The starting design is a 119-residue nanobody set against the FAD assembly factor SdhE from Wigglesworthia glossinidia, at a mostly helical site. All the complexes here are computer models, so structures and binding outcomes alike are predictions rather than measurements.

Target sequence: MKIKNKSMVYWSCRRGMLELDIIINNFFKKEFDFLSNKEKIFFVNMLSYDDIYLYKCLIFNYEPKNKKIKKIIKLIKRSSFSFS

Starting nanobody: QVKLEESGGGLVQAGRSLRLSCAASEHTDSIYIMGWFRQAPGKERESVAVIRIKSSSTSYADSVKGRFTISRDNAKKTLYLQMNSLKPEDTAVYYCAALGATGGLYSSWGQGTQVTVSS

Folding the sequences together gives this model.
Amino acid sequence: MKIKNKSMVYWSCRRGMLELDIIINNFFKKEFDFLSNKEKIFFVNMLSYDDIYLYKCLIFNYEPKNKKIKKIIKLIKRSSFSFS
Amino acid sequence: QVKLEESGGGLVQAGRSLRLSCAASEHTDSIYIMGWFRQAPGKERESVAVIRIKSSSTSYADSVKGRFTISRDNAKKTLYLQMNSLKPEDTAVYYCAALGATGGLYSSWGQGTQVTVSS
């Protein structure tokens, strides 16, 4: 990912909900550079969705039907629990 | 990959307004995020505003919040930046950008349009 692309992705991680903002921003800082190209695309696609939908998936354990979203949600959840 | 072309830049007095436009030419399916960036002389390129395509939610740099508005016309495939209450520190080349995928993740950037704000 070129520096210009990473800056745009960084700004897209900002969310209006605190819990969501923390989870997504921490994952971006820690994991984004190590994602495969396919996983980076899944992450960026996920960022195009609204706060309420992502909050349901990440906080309330709603299982998304879309395969691409499902995969990246799993990665984020596993990263969030890696210290517990 | 989408091709992007900016317009609407120019010289304006402080306190006035400008509206930038960005026309997207082709291949707009699989665009996830669009935005405006700017680069002042001697500074790094910085994000100004982004819009998320699926949700239409937006994010702004603190320096422009309340003064600039990003918007999009899906029918015309046009991205806009309404810039109100312009200040000399808004002087920069403004770039339209899109982040998408057609076989892999890619970014597209326009050539830029100059905005100069005089005191």
């Amino acid at each position: 990912m070129k520096i210009k692309n990473k800056s745009m992705v960084y700004w897209s991680c900002r969310r209006g909900m605190l819990e969501l903002d923390i989870i997504i921003n921490n994952f971006f800082k820690k994991e984004f550079d190590f994602l495969s190209n396919k996983e980076k695309i899944f992450f960026v696609n996920m960022l195009s969705y609204d706060d309420i939908y992502l909050y349901k998936c990440l906080i309330f354990n709603y299982e998304p039907k879309n395969k691409k979203i499902k995969k990246i949600i799993k990665l984020i959840k596993r990263s969030s629990f890696s210290f517990s | 990959q989408v091709k992007l072309e900016e317009s609407g830049g120019g010289l304006v007095q402080a306190g006035r307004s400008l509206r930038l436009s960005c026309a997207a030419s082709e291949h707009t399916d699989s665009i996830y995020i669009m935005g405006w960036f700017r680069q002042a002389p001697g500074k790094e390129r910085e994000s100004v505003a982004v819009i998320r395509i699926k949700s239409s939610s937006t994010s702004y740099a603190d320096s422009v919040k309340g003064r600039f508005t990003i918007s999009r016309d899906n029918a015309k495939k046009t991205l806009y930046l309404q810039m109100n209450s312009l200040k000399p520190e808004d002087t920069a080349v403004y770039y339209c950008a899109a982040l998408g995928a057609t076989g892999g993740l890619y970014s597209s950037w326009g050539q830029g349009t100059q905005v100069t704000v005089s005191s």

Residues are numbered sequentially along each chain, not by an antibody scheme. The nanobody's Y32, A101 and L105 gather around target I41 and V44, while its I33, F37 and L99 meet target M8. In CDR2, R52 and S55 hydrogen-bond to the target's backbone. The framework joins in too, against target K4 and W11. Each step modifies the current lead, the best design up to that point.

## Step 1: Position 59

Problem: What does S59L, a larger and greasier side chain in CDR2, do to the starting design?

Solution: It is predicted to weaken binding sharply. The serine only grazes target W11 and R14, and with leucine the model finds no reliable pose. Such light contacts do not explain the loss, though there may be little room here. The starting design stays.

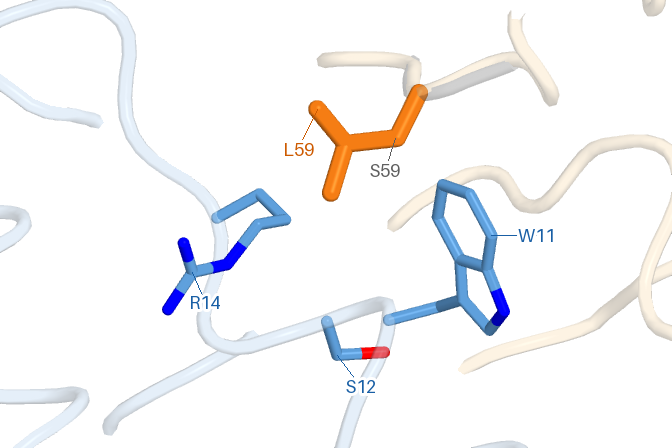
S59L overlaid on the earlier pose near target W11, S12 and R14, with the old side chain gray, the new one orange and target residues blue. Dashes in these pictures mark polar contacts in a single prediction; the text counts only contacts that most of the models share.

## Step 2: Positions 35, 55 and 107

Problem: How does the design fare with G35L, S55G and S107G together?

Solution: Predicted affinity falls steeply, and the set is dropped. Binder S55 hydrogen-bonds to the backbone of target S48, and S107 to target N5. Glycine removes both hydroxyls, while leucine adds bulk to a CDR1 site that just brushes target M8. No dependable pose emerges, and the blame cannot be divided.

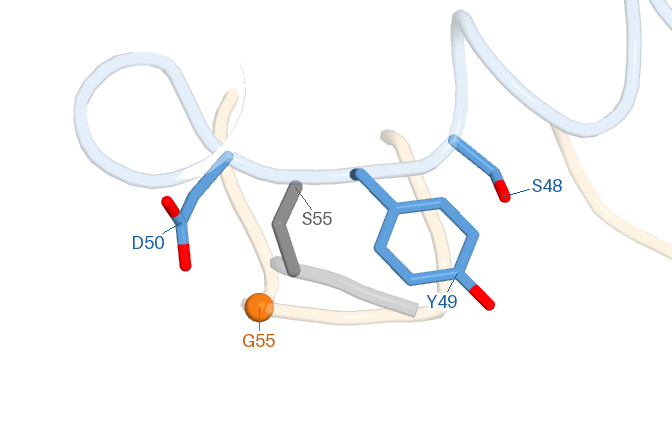
S55G overlaid on the earlier pose, with target S48, Y49 and D50.

## Step 3: Position 50

Problem: V50T swaps a methyl group for a hydroxyl in CDR2. Does it matter?

Solution: The variant is predicted to bind more tightly and becomes the current lead. Valine has only a glancing contact with target W11, and threonine has no persistent contact at all. Elsewhere, binder R52 gains a hydrogen bond to the backbone of target L47, and S107 settles against target N5. Binder I33 loses its packing on target M8 and S12, as does R52 on S12. The benefit is probably indirect, through a shift in how the nanobody sits.

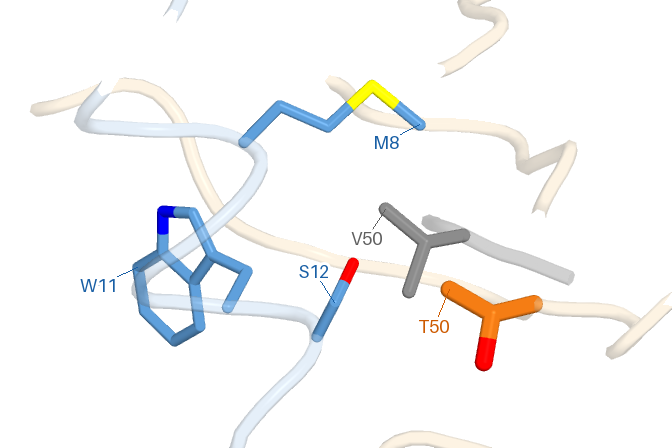
V50T with target M8, W11 and S12.

## Step 4: Positions 33, 98 and 106

Problem: What follows from combining I33L in CDR1 with A98V and Y106L in CDR3?

Solution: The trio is predicted to destabilize the complex severely, so the lead is unchanged. Binder I33 rests on target L47, while A98 and Y106 only skim target M8 and N5, respectively. All three stay hydrophobic but change shape, which might disturb the loops. With no trustworthy pose, the cause remains open.

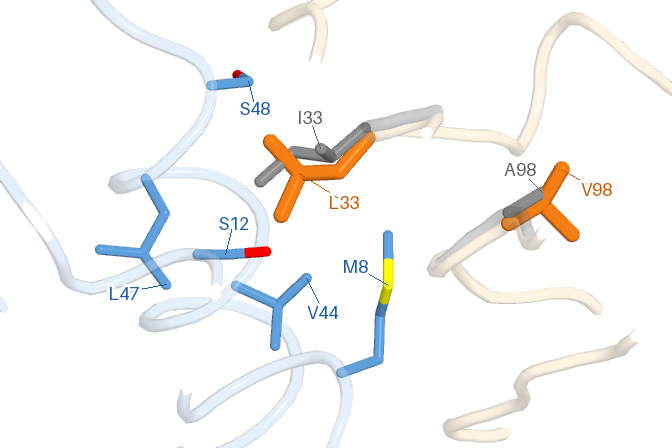
I33L and A98V with target M8, S12, V44, L47 and S48.

## Step 5: Leucine at 55

Problem: What happens when S55L puts a hydrophobic side chain in this part of CDR2?

Solution: The result is expected to be a much weaker binder and is set aside. Serine lies against target Y49 and D50 and bonds to the backbone of target S48 through both its own backbone and its side chain. Leucine is bulkier and has no hydroxyl, which may be why no convincing pose is found.

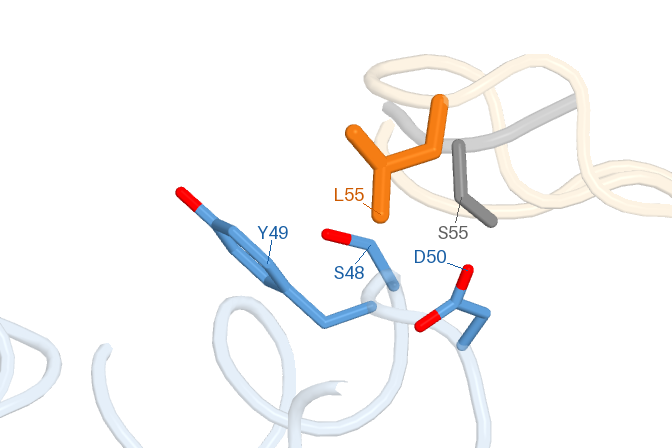
S55L with target S48, Y49 and D50.

## Step 6: Glutamate at 55

Problem: And what about S55E, with a charged side chain at the same spot?

Solution: Predicted affinity drops a long way, and serine stays. Glutamate cannot replace the hydroxyl as a hydrogen-bond donor to target S48, and it would bring negative charge near target D50. The pose is again uncertain. Since leucine also fares badly, size or the missing hydroxyl is a likelier common cause than charge.

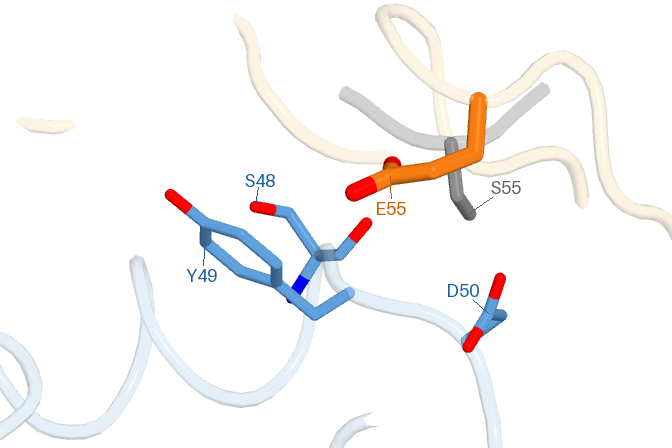
S55E overlaid on the earlier pose, with target S48, Y49 and D50.

## Step 7: Positions 50, 54 and 105

Problem: What is the joint effect of T50V and K54G in CDR2 and L105I in CDR3?

Solution: Together they are predicted to weaken binding greatly, and none is kept. Binder K54 lies against target S48 and Y49, whereas glycine hardly reaches S48. Position 50, still without lasting contact, gives up the threonine from step 3. Meanwhile, I105 keeps leucine's contacts with target M1 and V44, adds target F32, K40 and I41, and forms a backbone hydrogen bond to target N5. The CDR2 changes may outweigh those additions, but this step cannot separate them.

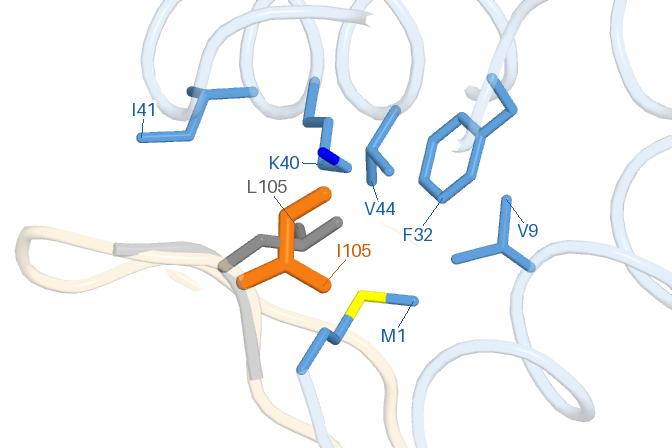
L105I with target M1, V9, F32, K40, I41 and V44.

## Step 8: Isoleucine at 54

Problem: How does K54I, trading a charged side chain for a branched hydrophobic one, affect the lead?

Solution: It is predicted to strengthen binding, and this variant takes over as the current lead. Both residues sit against target S48 and Y49, so the contacts alone do not explain the gain. Plausibly, this surface suits a neutral side chain better than a long, positively charged one.

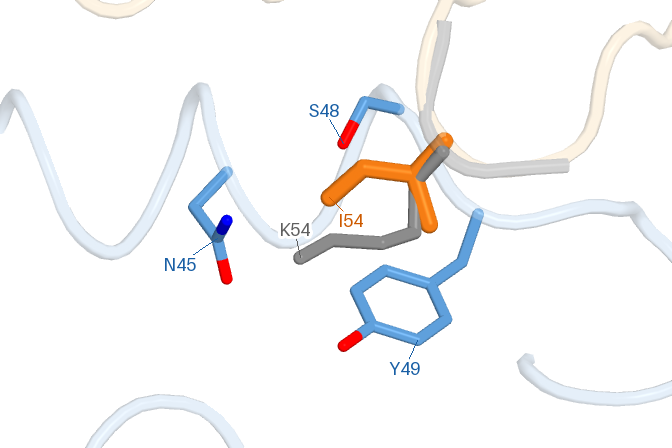
K54I with target N45, S48 and Y49.

## Step 9: Position 99

Problem: What does an aromatic ring in CDR3 do, by way of L99Y?

Solution: This variant is predicted to bind far more weakly, so leucine remains. Binder L99 nestles among target M8, V9 and V44, a nonpolar patch well matched to an aliphatic side chain. Tyrosine yields no reliable pose, perhaps because its rigid ring and hydroxyl do not fit there.

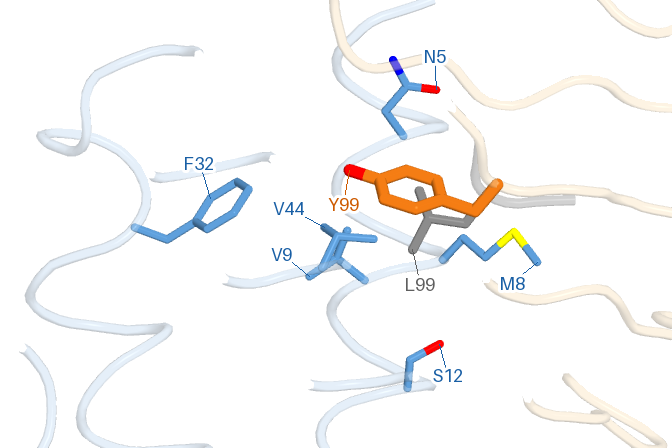
L99Y with target N5, M8, V9, S12, F32 and V44.

## Step 10: Position 33

Problem: How does I33M, a longer and unbranched side chain in CDR1, compare?

Solution: Predicted affinity falls, and the substitution is not kept. In the current lead, isoleucine touches target M8 and L47. Methionine holds on to M8 but exchanges L47 for target S12, and the neighboring binder Y32 loses target I41. The flexible chain seems to trade away useful hydrophobic contact.

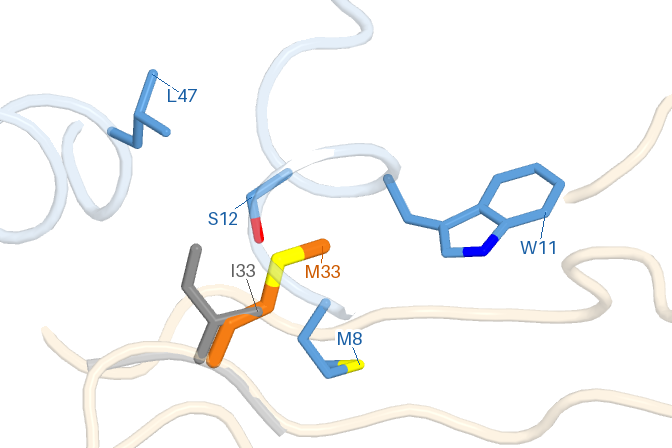
I33M with target M8, W11, S12 and L47.

## Step 11: Position 52

Problem: What comes of R52S, which removes a positive charge from CDR2?

Solution: It is predicted to destabilize the complex badly, and arginine stays. Binder R52 sits close to the like-charged target R15, which could look like a flaw. But it also packs against target R15 and S48 and hydrogen-bonds to the backbone of target S12, R14 and L47. Serine is too short to span that network, the likely reason no credible pose appears.

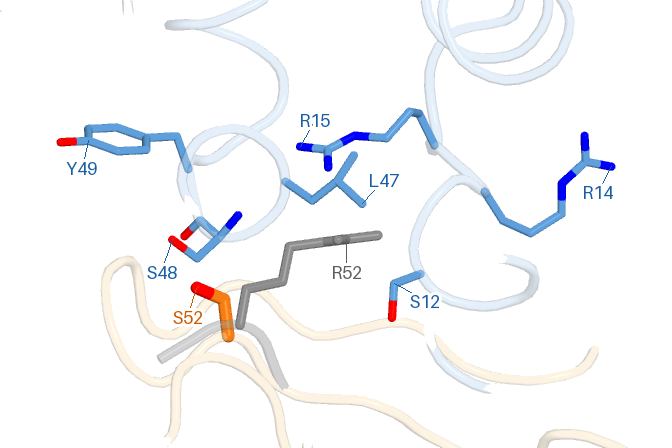
R52S overlaid on the earlier pose, with target S12, R14, R15, L47, S48 and Y49.

## Step 12: Positions 33, 55 and 99

Problem: What do I33H, S55R and L99E, one in each CDR, do together?

Solution: The combination is expected to be a far weaker binder and is discarded. Histidine and glutamate put polar groups where binder I33 and L99 cover target M8, V9, V44 and L47. Arginine could in principle pair with target D50, but it replaces the serine bonded to target S48. The pose is unresolved, and any of the three could be responsible.

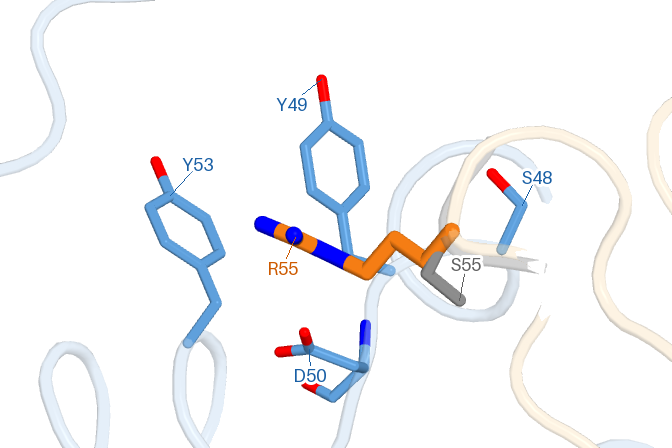
S55R overlaid on the earlier pose, with target S48, Y49, D50 and Y53.

## Step 13: Glutamine at 54

Problem: Does I54Q, polar but uncharged, change anything?

Solution: Predicted affinity is about the same, so the lead keeps isoleucine. Glutamine retains the contacts with target S48 and Y49 and adds a hydrogen bond between its backbone and that of S48. This suggests that the gain in step 8 owes more to losing lysine than to adding hydrophobicity.

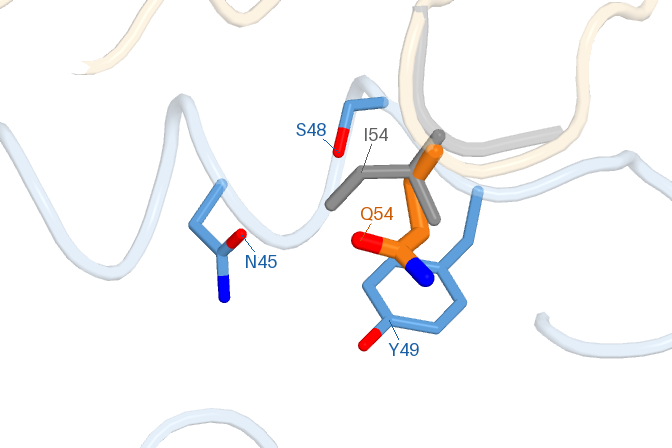
I54Q with target N45, S48 and Y49.

## Step 14: Positions 32, 54 and 105

Problem: How do three conservative substitutions, Y32F, I54V and L105I, work out together?

Solution: They are predicted to stabilize the complex, and all three enter the current lead. Binder F32 keeps tyrosine's contacts with target V44 and N45 but loses target I41. V54 still lies against target S48 and Y49. Where L105 touches only target V44 in the preceding lead, I105 also reaches target M1, K40 and I41. That broader packing is a tempting explanation, but L105I is not isolated here and also belongs to the discarded set in step 7.

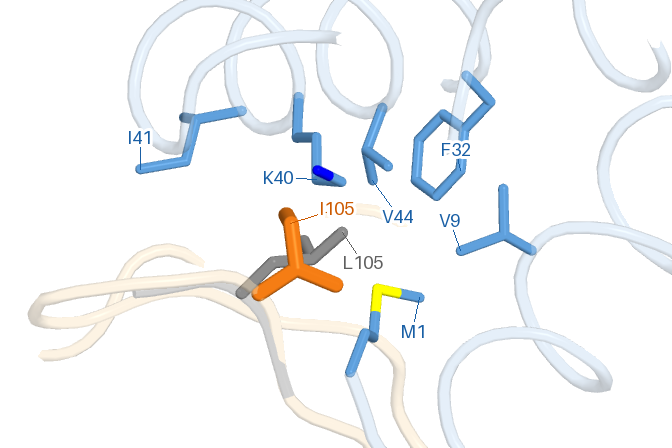
L105I with target M1, V9, F32, K40, I41 and V44.

## Step 15: Position 97

Problem: What does A97G, the removal of one methyl group at the base of CDR3, do?

Solution: It is predicted to weaken binding, so alanine is retained. The methyl presses against target M8, which glycine scarcely touches. Binder F32 picks up target I41, apparently too little to make up for lost packing or a looser backbone.

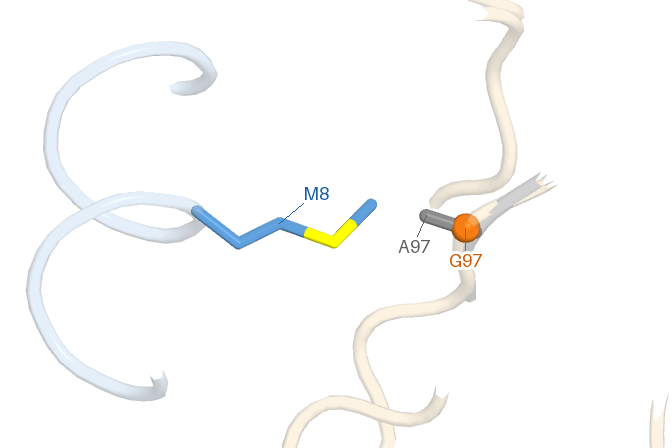
A97G with target M8.

## Step 16: Positions 52, 105 and 106

Problem: What is the effect of R52M, I105V and Y106N combined?

Solution: Predicted affinity falls sharply, and the lead stands. Methionine cannot reproduce the hydrogen bonds from binder R52 to the target's backbone. Valine shortens the side chain covering target M1, K40, I41 and V44, and asparagine replaces a ring that only brushes target N5. No reliable pose is found. Step 11 makes the lost arginine a suspect, though the other two may contribute.

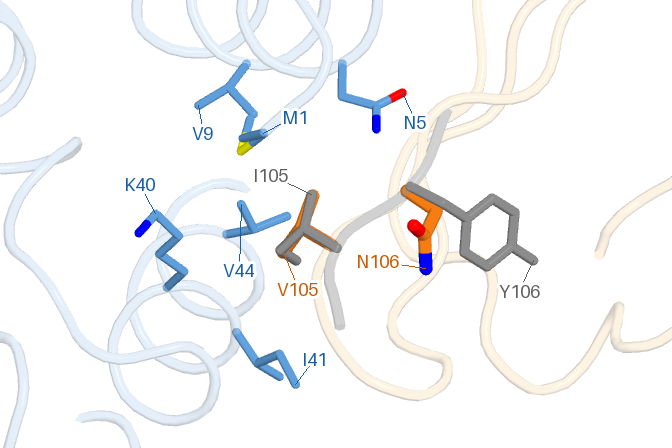
I105V and Y106N overlaid on the earlier pose, with target M1, N5, V9, K40, I41 and V44.

## The design and its target

The best design overall comes from step 14 and differs from the start by Y32F, V50T, K54V and L105I. Its interface is modeled with confidence, and it is predicted to bind much more tightly than the starting nanobody.

Final nanobody: QVKLEESGGGLVQAGRSLRLSCAASEHTDSIFIMGWFRQAPGKERESVATIRIVSSSTSYADSVKGRFTISRDNAKKTLYLQMNSLKPEDTAVYYCAALGATGGIYSSWGQGTQVTVSS

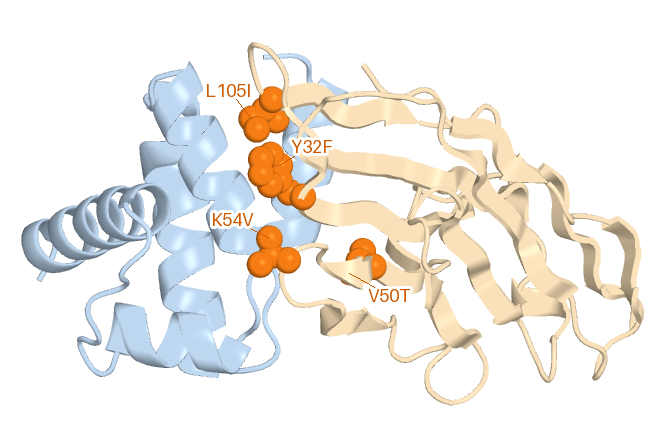
The final complex, with the target pale blue, the binder pale orange and side chains that differ from the start as orange spheres.

The predictions favor close-fitting nonpolar side chains over target M8, V9, I41, V44 and L47. On the binder, that means I33, A97 and L99, with F32 and I105 supported only as part of a set. Framework F37, S47 and W109 surround target W11, and S107 bonds to target N5, though none is tested alone.

In CDR2, the models favor arginine at 52 and serine at 55, both hydrogen-bonded to the target's backbone. They prefer threonine to valine at 50, and a neutral side chain to lysine at 54, against target S48 and Y49.

The changes to avoid, going by these predictions, are extra bulk at binder positions 55, 59 and 99, methionine at 33, glycine at 97, and giving up R52 just because it sits near a like charge.